How does a small protein hold on to a surface that is greasy in one spot, charged in the next and polar in a third? That is the problem posed by this target, a leucine-rich repeat domain-containing protein from Lachnospiraceae. Its Phe49 sits in a loop beside Gly50 and Ser51, a helix presents Glu55 and Arg58, and a strand runs from Tyr64 to Val67.

The binder is a nanobody, and its three CDR loops and part of its framework face this site. At the start, several of its residues crowd around the target's Phe49, Asp32 and Arg101 pair with charges on the helix, and Phe47, Tyr57 and Leu59 lie against the strand. Every structure and outcome here is a computed estimate, which only experiments could confirm. Residues are numbered sequentially along each chain shown, not by an antibody scheme.

Target sequence: MSDQLNEIGDRAFFGCGSLDLLIIPDSVTKIGQDAFTGTNKQFIIQCSFGSYAEEYARKNKIKYQLV

Starting binder sequence: QVQLQESGGGLVQAGGSLRLSCAASGRTDSIDSMAWFRQTPGKEREFVAAIILSDGYTLYADSVKGRLTISRGNAKNTVSLQMNVLKPDDTAVYYCAAVDRPYGRSTLYWGQGTQVTVSS

Predicted structure:
Amino acid sequence: MSDQLNEIGDRAFFGCGSLDLLIIPDSVTKIGQDAFTGTNKQFIIQCSFGSYAEEYARKNKIKYQLV
Amino acid sequence: QVQLQESGGGLVQAGGSLRLSCAASGRTDSIDSMAWFRQTPGKEREFVAAIILSDGYTLYADSVKGRLTISRGNAKNTVSLQMNVLKPDDTAVYYCAAVDRPYGRSTLYWGQGTQVTVSS
Repeated sequence: MSDQLNEIGDRAFFGCGSLDLLIIPDSVTKIGQDAFTGTNKQFIIQCSFGSYAEEYARKNKIKYQLV
Repeated sequence: QVQLQESGGGLVQAGGSLRLSCAASGRTDSIDSMAWFRQTPGKEREFVAAIILSDGYTLYADSVKGRLTISRGNAKNTVSLQMNVLKPDDTAVYYCAAVDRPYGRSTLYWGQGTQVTVSS
């Protein structure tokens, strides 16, 4: 069984107002529609420089920090 | 292939300033972003700052914000790191990195590093 996360599904964190931080690993190469719609204004993605998650967060204007 | 060459490292007194530069060469048409990392012996490489080359958007590690500034250089695919109010804890080898995204796939390239030493 693989423990490696490869995608975040449509609406996976939709409306998660208590979510402040999500670490998205380099193995994630797809994030679905509205995955983070309705998260709180302090929500931030932590991801690696050069990752899919970095590009996703930047293009979708989601706050992120790089590691 | 992309090659990265850092320059500008050296010895500086605490409180002083230093400017690092990095130039990318080779097949550079699809370089998306560039960054600086640093590494102290025995520790993992640490992110410092990144810049998106197309629009100049920047990100910084919390440990350096307000003191270090990444910017695009005058030449294409060149970035610099202005380092102000330097502390002994900033002593490290500074590595340039670039993300190359030909055909939508990303490849991460690293430079050889430049030593920065901050004396008290």

### Leucine 59 to asparagine

What happens when a greasy CDR2 side chain facing the strand becomes a polar one? In the parent, Leu59 packs against the target's Tyr64 and Leu66.

Prediction: the modelled interface improves greatly, and Asn59 joins the parent. Its side chain now hydrogen-bonds to the backbone of the target's Tyr64 and Leu66 and to Gln65, while the backbone of the binder's Tyr60 also bonds to Gln65. Probably the amide satisfies polar groups that leucine cannot.

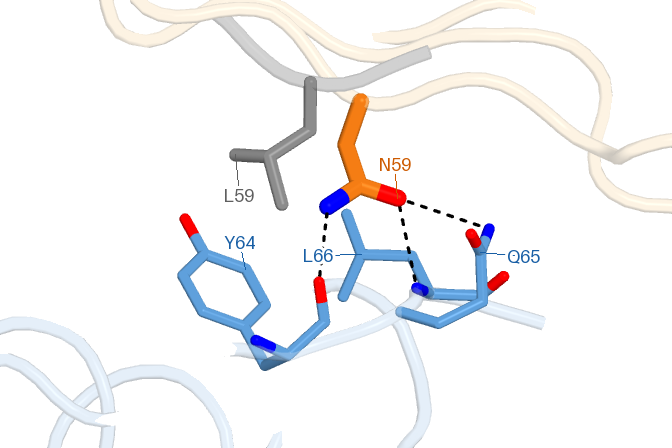
Leucine 59 to asparagine, with the old side chain in gray, the new one in orange and the target's Tyr64, Gln65 and Leu66 in blue. These views use one predicted model apiece and draw its polar contacts as dashes; only those that persist from model to model count as bonds in the text.

### Isoleucine 52 to arginine, with valine 99 to isoleucine

Can CDR2 take a positive charge while CDR3 takes a slightly larger side chain? Ile52 packs on the target's Arg58, and Val99 on Phe49 and Gly50.

Prediction: this double mutant has far lower predicted affinity, so the parent stands. No trustworthy pose emerges, so there are no new contacts to read. Arginine facing Arg58 would bring like charges together, a plausible cost, but the pair cannot be separated.

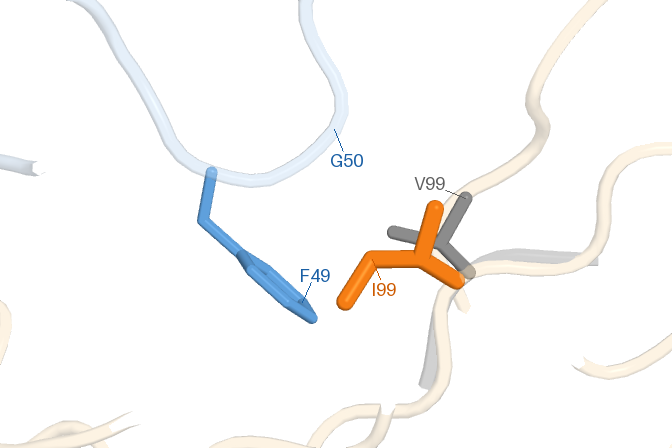
Valine 99 to isoleucine, laid onto the parent's pose beside the target's Phe49 and Gly50.

### Tyrosine 57 to serine, with asparagine 59 to leucine

What if leucine returns at 59 while a neighbouring aromatic shrinks? Tyr57 packs on the target's Tyr64, and Asn59 makes the hydrogen bonds described above.

Prediction: the combination is strongly harmful, and neither substitution is kept. Ser57 finds no lasting partner on the target, Leu59 packs on Tyr64 and Leu66 again, and the Tyr60 bond to Gln65 disappears. Lost polar contacts are a likely part of the cause, though the serine may share the blame.

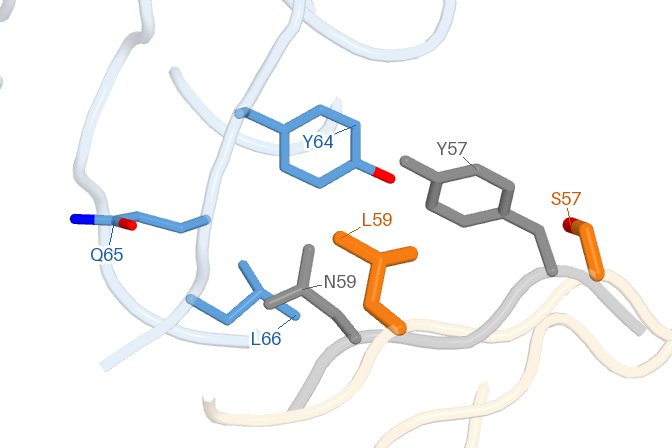
Asparagine 59 to leucine and tyrosine 57 to serine, near the target's Tyr64, Gln65 and Leu66.

### Asparagine 59 to aspartate, with serine 106 to tyrosine

Is any polar group good enough at 59, and is there room for an aromatic at 106? Asn59 bonds to the strand, while Ser106 in CDR3 has only slight contact with the target's Gly50.

Prediction: the modelled interface deteriorates severely, and the parent is unchanged. The model settles on no reliable arrangement. Aspartate swaps a neutral amide for a negative charge and tyrosine adds much bulk; either could be responsible.

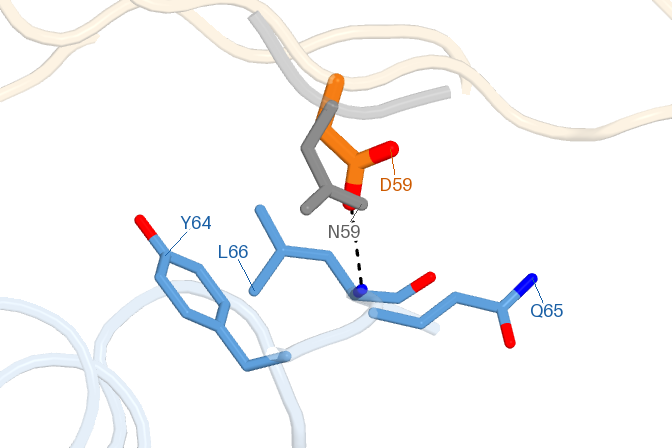
Asparagine 59 to aspartate, near the target's Tyr64, Gln65 and Leu66.

### Leucine 108 to isoleucine

Does the shape of a greasy side chain matter when its size hardly changes? Leu108, in CDR3, packs on the target's Phe49.

Prediction: harmless, with predicted affinity about level with the parent, which is retained. Ile108 grazes Phe49 and Gly50 more lightly than leucine did. The two side chains are equally greasy and similar in size, which may be why little changes.

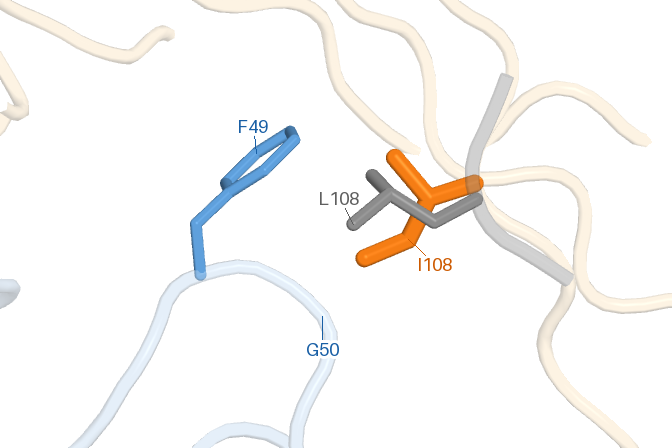
Leucine 108 to isoleucine, beside the target's Phe49 and Gly50.

### Alanine 50 to threonine

How much space is there around the target's Phe49? Ala50, in CDR2, packs directly on that ring, and threonine is a modest step up in size that also brings a hydroxyl.

Prediction: much lower predicted affinity, from this single substitution; alanine stays. The model offers no pose it can stand behind. Presumably the extra bulk or polarity is poorly accommodated next to Phe49.

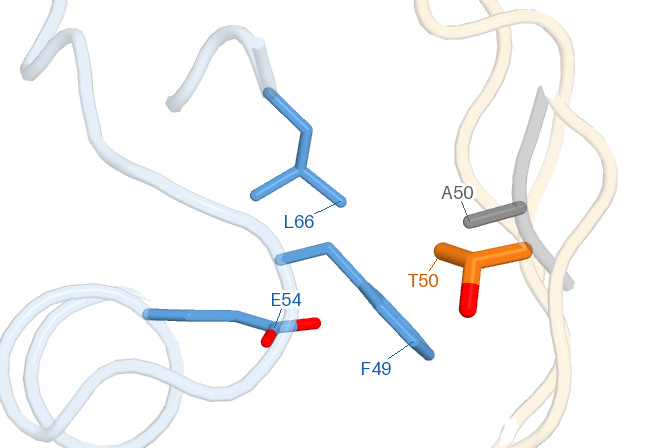
Alanine 50 to threonine, with the target's Phe49, Glu54 and Leu66.

### Isoleucine 52 to methionine, with asparagine 59 to leucine

Could a longer, flexible side chain at 52 make up for leucine at 59? Ile52 packs on the target's Arg58, and Asn59 holds its hydrogen bonds to the strand.

Prediction: a strongly harmful pair, and the parent carries on. With no dependable pose, the contacts explain nothing directly. Losing the amide at 59 is a reasonable suspect; methionine's own effect stays hidden.

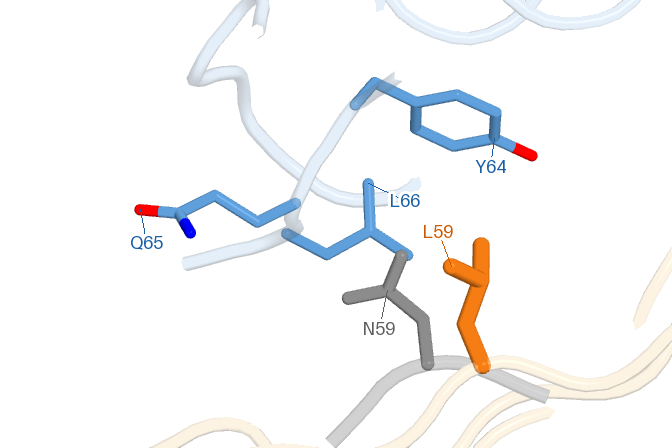
Asparagine 59 to leucine, near the target's Tyr64, Gln65 and Leu66.

### Aspartate 32 to tryptophan, with isoleucine 52 to aspartate

Can a negative charge move from one loop to another? Asp32, in CDR1, forms a salt bridge with the target's Arg58, on which Ile52 also packs.

Prediction: as a pair, these are harmless; the mutant roughly ties with the parent, which remains in place. Asp52 takes up the salt bridge to Arg58, joined by the binder's Asp55, and Tyr57 now packs there too. Trp32 leans on the target's Glu54. The likely reason is that Arg58 still has a negative partner.

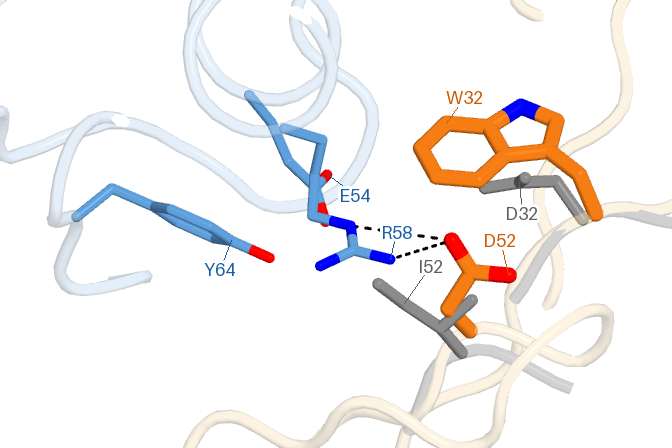
Isoleucine 52 to aspartate and aspartate 32 to tryptophan, around the target's Glu54, Arg58 and Tyr64.

### Tyrosine 57 to glutamate, with valine 99 to proline

What if an aromatic becomes an acid while a CDR3 residue becomes rigid? Tyr57 packs on the target's Tyr64, and Val99 on Phe49 and Gly50.

Prediction: the modelled interface improves, and both substitutions enter the parent. Yet Glu57 has no steady contact, and Pro99 packs on Phe49 alone. Phe47 gains contact with Phe49, while Ala97 and Arg101 each lose some packing. The contacts do not clearly explain the gain, nor show which substitution earns it.

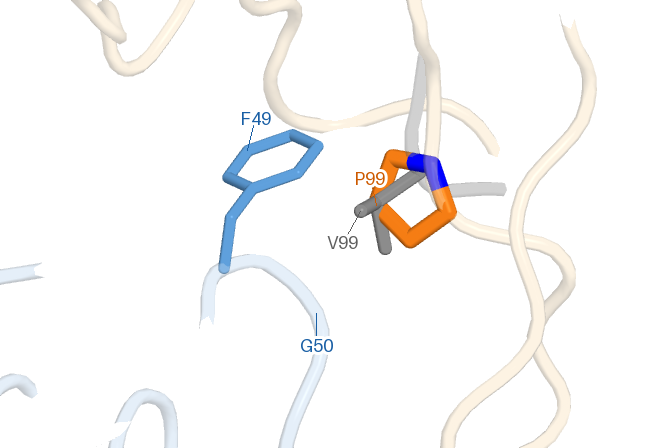
Valine 99 to proline, beside the target's Phe49 and Gly50.

### Alanine 35 to threonine, with arginine 101 to tyrosine

Can an aromatic replace a charge in CDR3 while CDR1 gains a little bulk? Ala35 packs on the target's Phe49, and Arg101 forms a salt bridge with Glu55.

Prediction: predicted affinity is far lower, and the parent holds. No believable pose remains. Tyrosine cannot supply the positive charge facing Glu55, and threonine is larger than alanine; the result does not say which matters more.

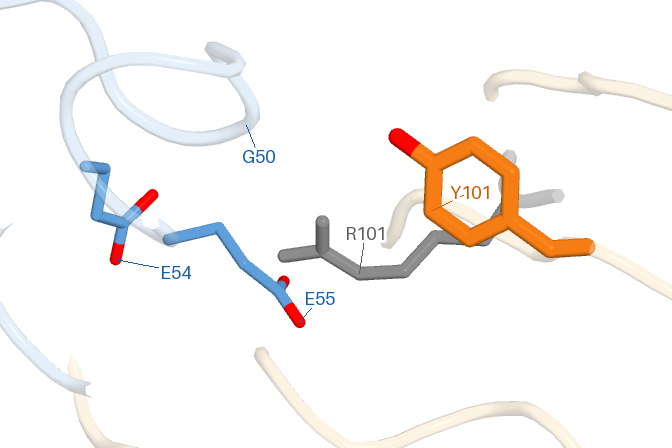
Arginine 101 to tyrosine, laid onto the parent's pose near the target's Gly50, Glu54 and Glu55.

### Asparagine 59 to leucine

Now that positions 57 and 99 have changed, does the strand still need asparagine? Asn59 bonds to the backbone of the target's Tyr64 and Leu66 and to Gln65.

Prediction: strongly harmful, this time with no partner to blame, so asparagine stays. Leu59 packs on Tyr64 and Leu66 but makes no hydrogen bonds, and the Tyr60 bond to Gln65 and the salt bridge between Arg101 and Glu55 also go. Greasy packing seems a poor substitute for polar contact here.

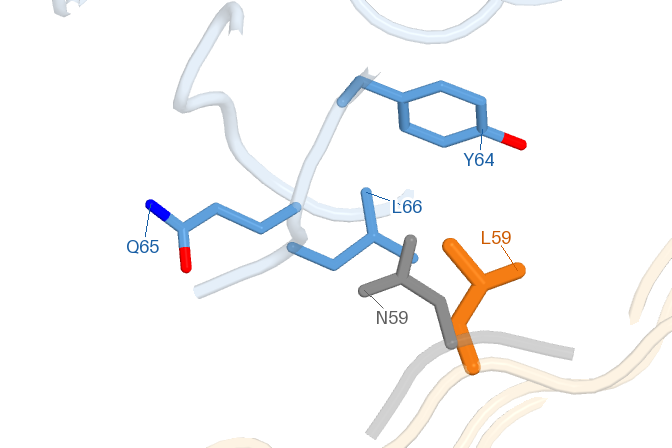
Asparagine 59 to leucine in the current parent, near the target's Tyr64, Gln65 and Leu66.

### Isoleucine 52 to tyrosine

Will the charged helix accept an aromatic? Ile52 packs on the target's Arg58.

Prediction: no real change in the modelled interface, and the parent is kept. Tyr52 packs on Glu54 and Arg58 and hydrogen-bonds to Glu54. Glu57 now pairs with Arg58 and bonds to Tyr64, on which Asn59 also packs, but Arg101 loses its salt bridge to Glu55. Gains and losses may roughly cancel.

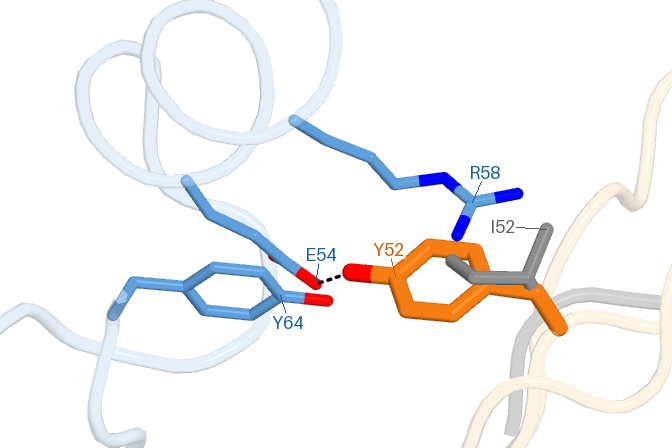
Isoleucine 52 to tyrosine, around the target's Glu54, Arg58 and Tyr64.

### Alanine 35 to leucine, with leucine 108 to methionine

Would more greasy bulk grip the target's Phe49 better? Both Ala35 and Leu108 already pack on it.

Prediction: the modelled interface deteriorates badly, and neither substitution is adopted. The model cannot place this mutant with confidence. Crowding by Leu35 is one possibility, since methionine is close to leucine in size, but the pair is never separated.

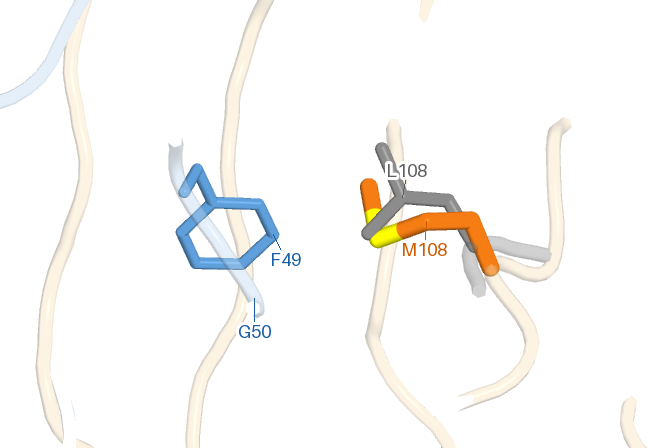
Leucine 108 to methionine, laid onto the parent's pose beside the target's Phe49 and Gly50.

### Glycine 104 to phenylalanine

Does a large aromatic help where there is almost no side chain? Gly104, in CDR3, makes only slight contact with the target's Thr29 and Tyr52.

Prediction: harmless, but no better than the parent, which continues. Phe104 packs on Thr29, and the binder's Tyr103 now reaches Gly50 and Ser51. The added contacts bring no clear predicted benefit, and nothing in them says why.

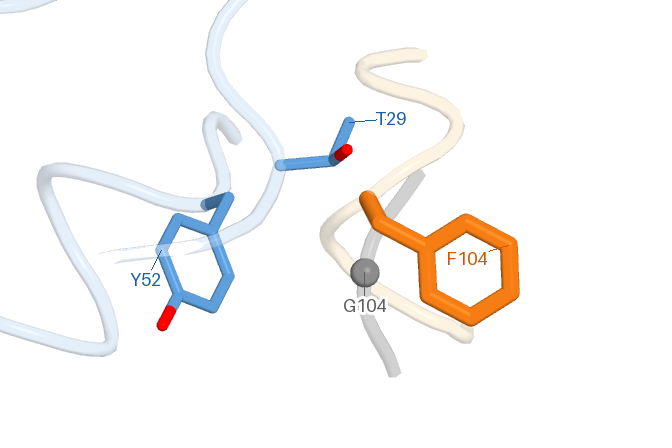
Glycine 104 to phenylalanine, near the target's Thr29 and Tyr52.

### Leucine 108 to phenylalanine

Might one aromatic ring suit another? Leu108 packs on the target's Phe49.

Prediction: harmful, with lower predicted affinity, so leucine is retained. Phe108 does pack on Phe49 and Gly50, and Ser106 gains a hydrogen bond to the backbone of Gly50, but the salt bridge between Arg101 and Glu55 is gone. Perhaps the larger ring disturbs its surroundings.

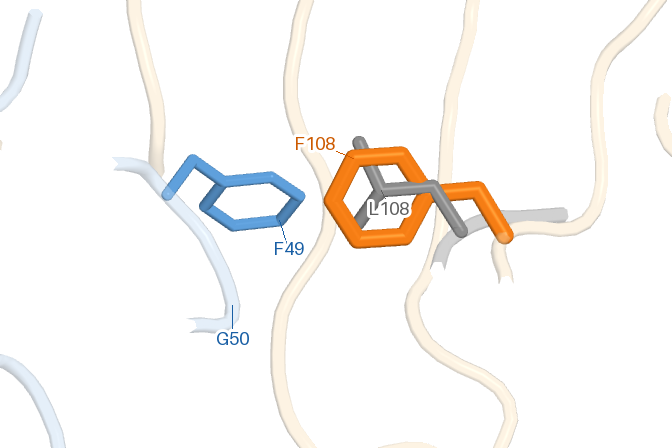
Leucine 108 to phenylalanine, beside the target's Phe49 and Gly50.

### Alanine 97 to methionine

Can a light contact be turned into a firm one by adding length? Ala97, in CDR3, only just meets the target's Phe49.

Prediction: much lower predicted affinity, and alanine remains. The pose is no longer reliable. Methionine is much larger than alanine, so a lack of room is the likely trouble.

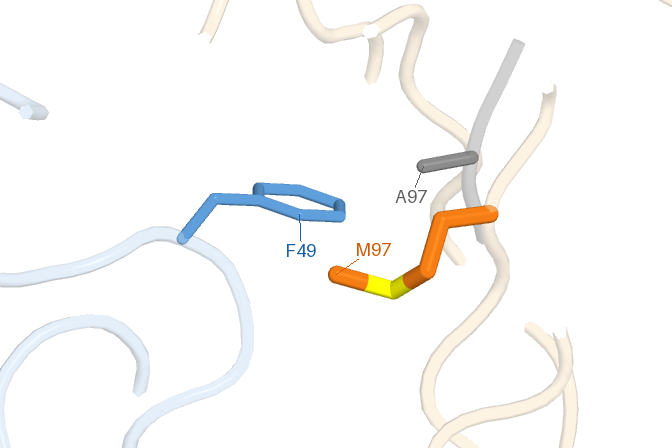
Alanine 97 to methionine, beside the target's Phe49.

### Alanine 97 to glycine

And if that same side chain is removed instead? Ala97 still has its slight contact with the target's Phe49.

Prediction: harmful, though less drastically than methionine at this position; the parent keeps alanine. Gly97 touches Phe49 about as lightly as before, so the listed contacts do not account for the drop.

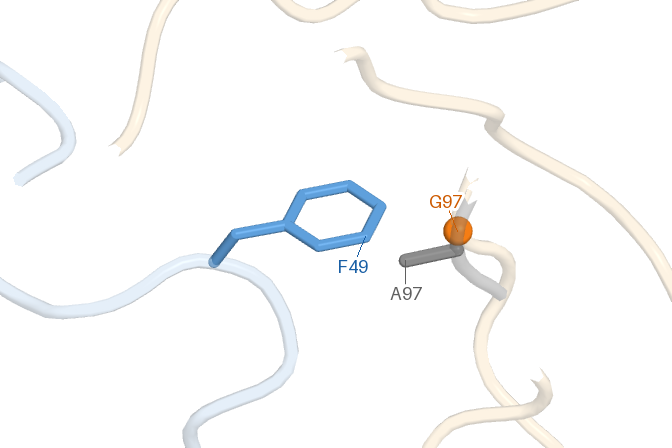
Alanine 97 to glycine, beside the target's Phe49.

### The design that remains

The overall best is the parent carrying asparagine 59, glutamate 57 and proline 99. It is predicted to be far better than the starting design, with moderate confidence in its modelled interface.

Final binder sequence: QVQLQESGGGLVQAGGSLRLSCAASGRTDSIDSMAWFRQTPGKEREFVAAIILSDGETNYADSVKGRLTISRGNAKNTVSLQMNVLKPDDTAVYYCAAPDRPYGRSTLYWGQGTQVTVSS

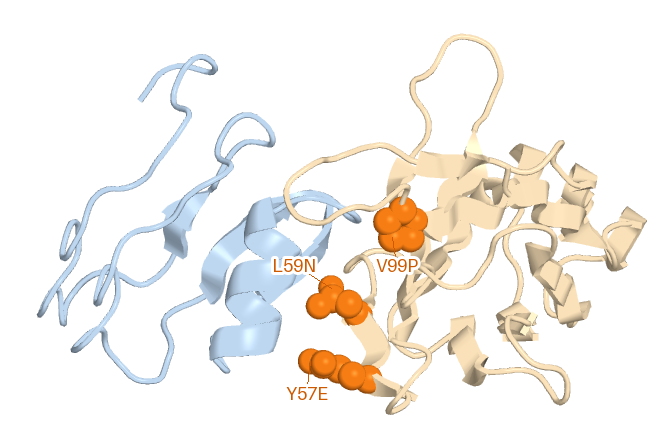
The whole final complex, with the target in pale blue, the binder in pale orange and the side chains that differ from the start as orange spheres.

### What this target wants from a binder

The predictions most clearly favor a neutral, polar side chain at 59, facing the target's Tyr64, Gln65 and Leu66. Asparagine helps on its own, and returning to leucine alone is strongly harmful. Aspartate remains unsettled because it was tried only with a change at 106.

Around the target's Phe49, they favor a close fit over sheer bulk. Alanine is best kept at 50 and 97, where each single replacement tried is harmful. Larger residues at 35 fail only in company, so caution is wiser than a rule. At 108, leucine or isoleucine serves, while phenylalanine is worse. Proline at 99 comes with glutamate at 57, and their credit stays shared.

Facing the target's helix, a negative side chain at 32 or 52 can pair with Arg58, and 52 also accepts isoleucine or tyrosine. Arginine at 52 is a doubtful choice, though tested only in a pair. Arg101 offers a charge to Glu55, but a harmless mutant loses that salt bridge, so it may not be essential. What to avoid, then, is leucine at 59, added bulk at 50 or 97, and the assumption that more contact always means higher predicted affinity.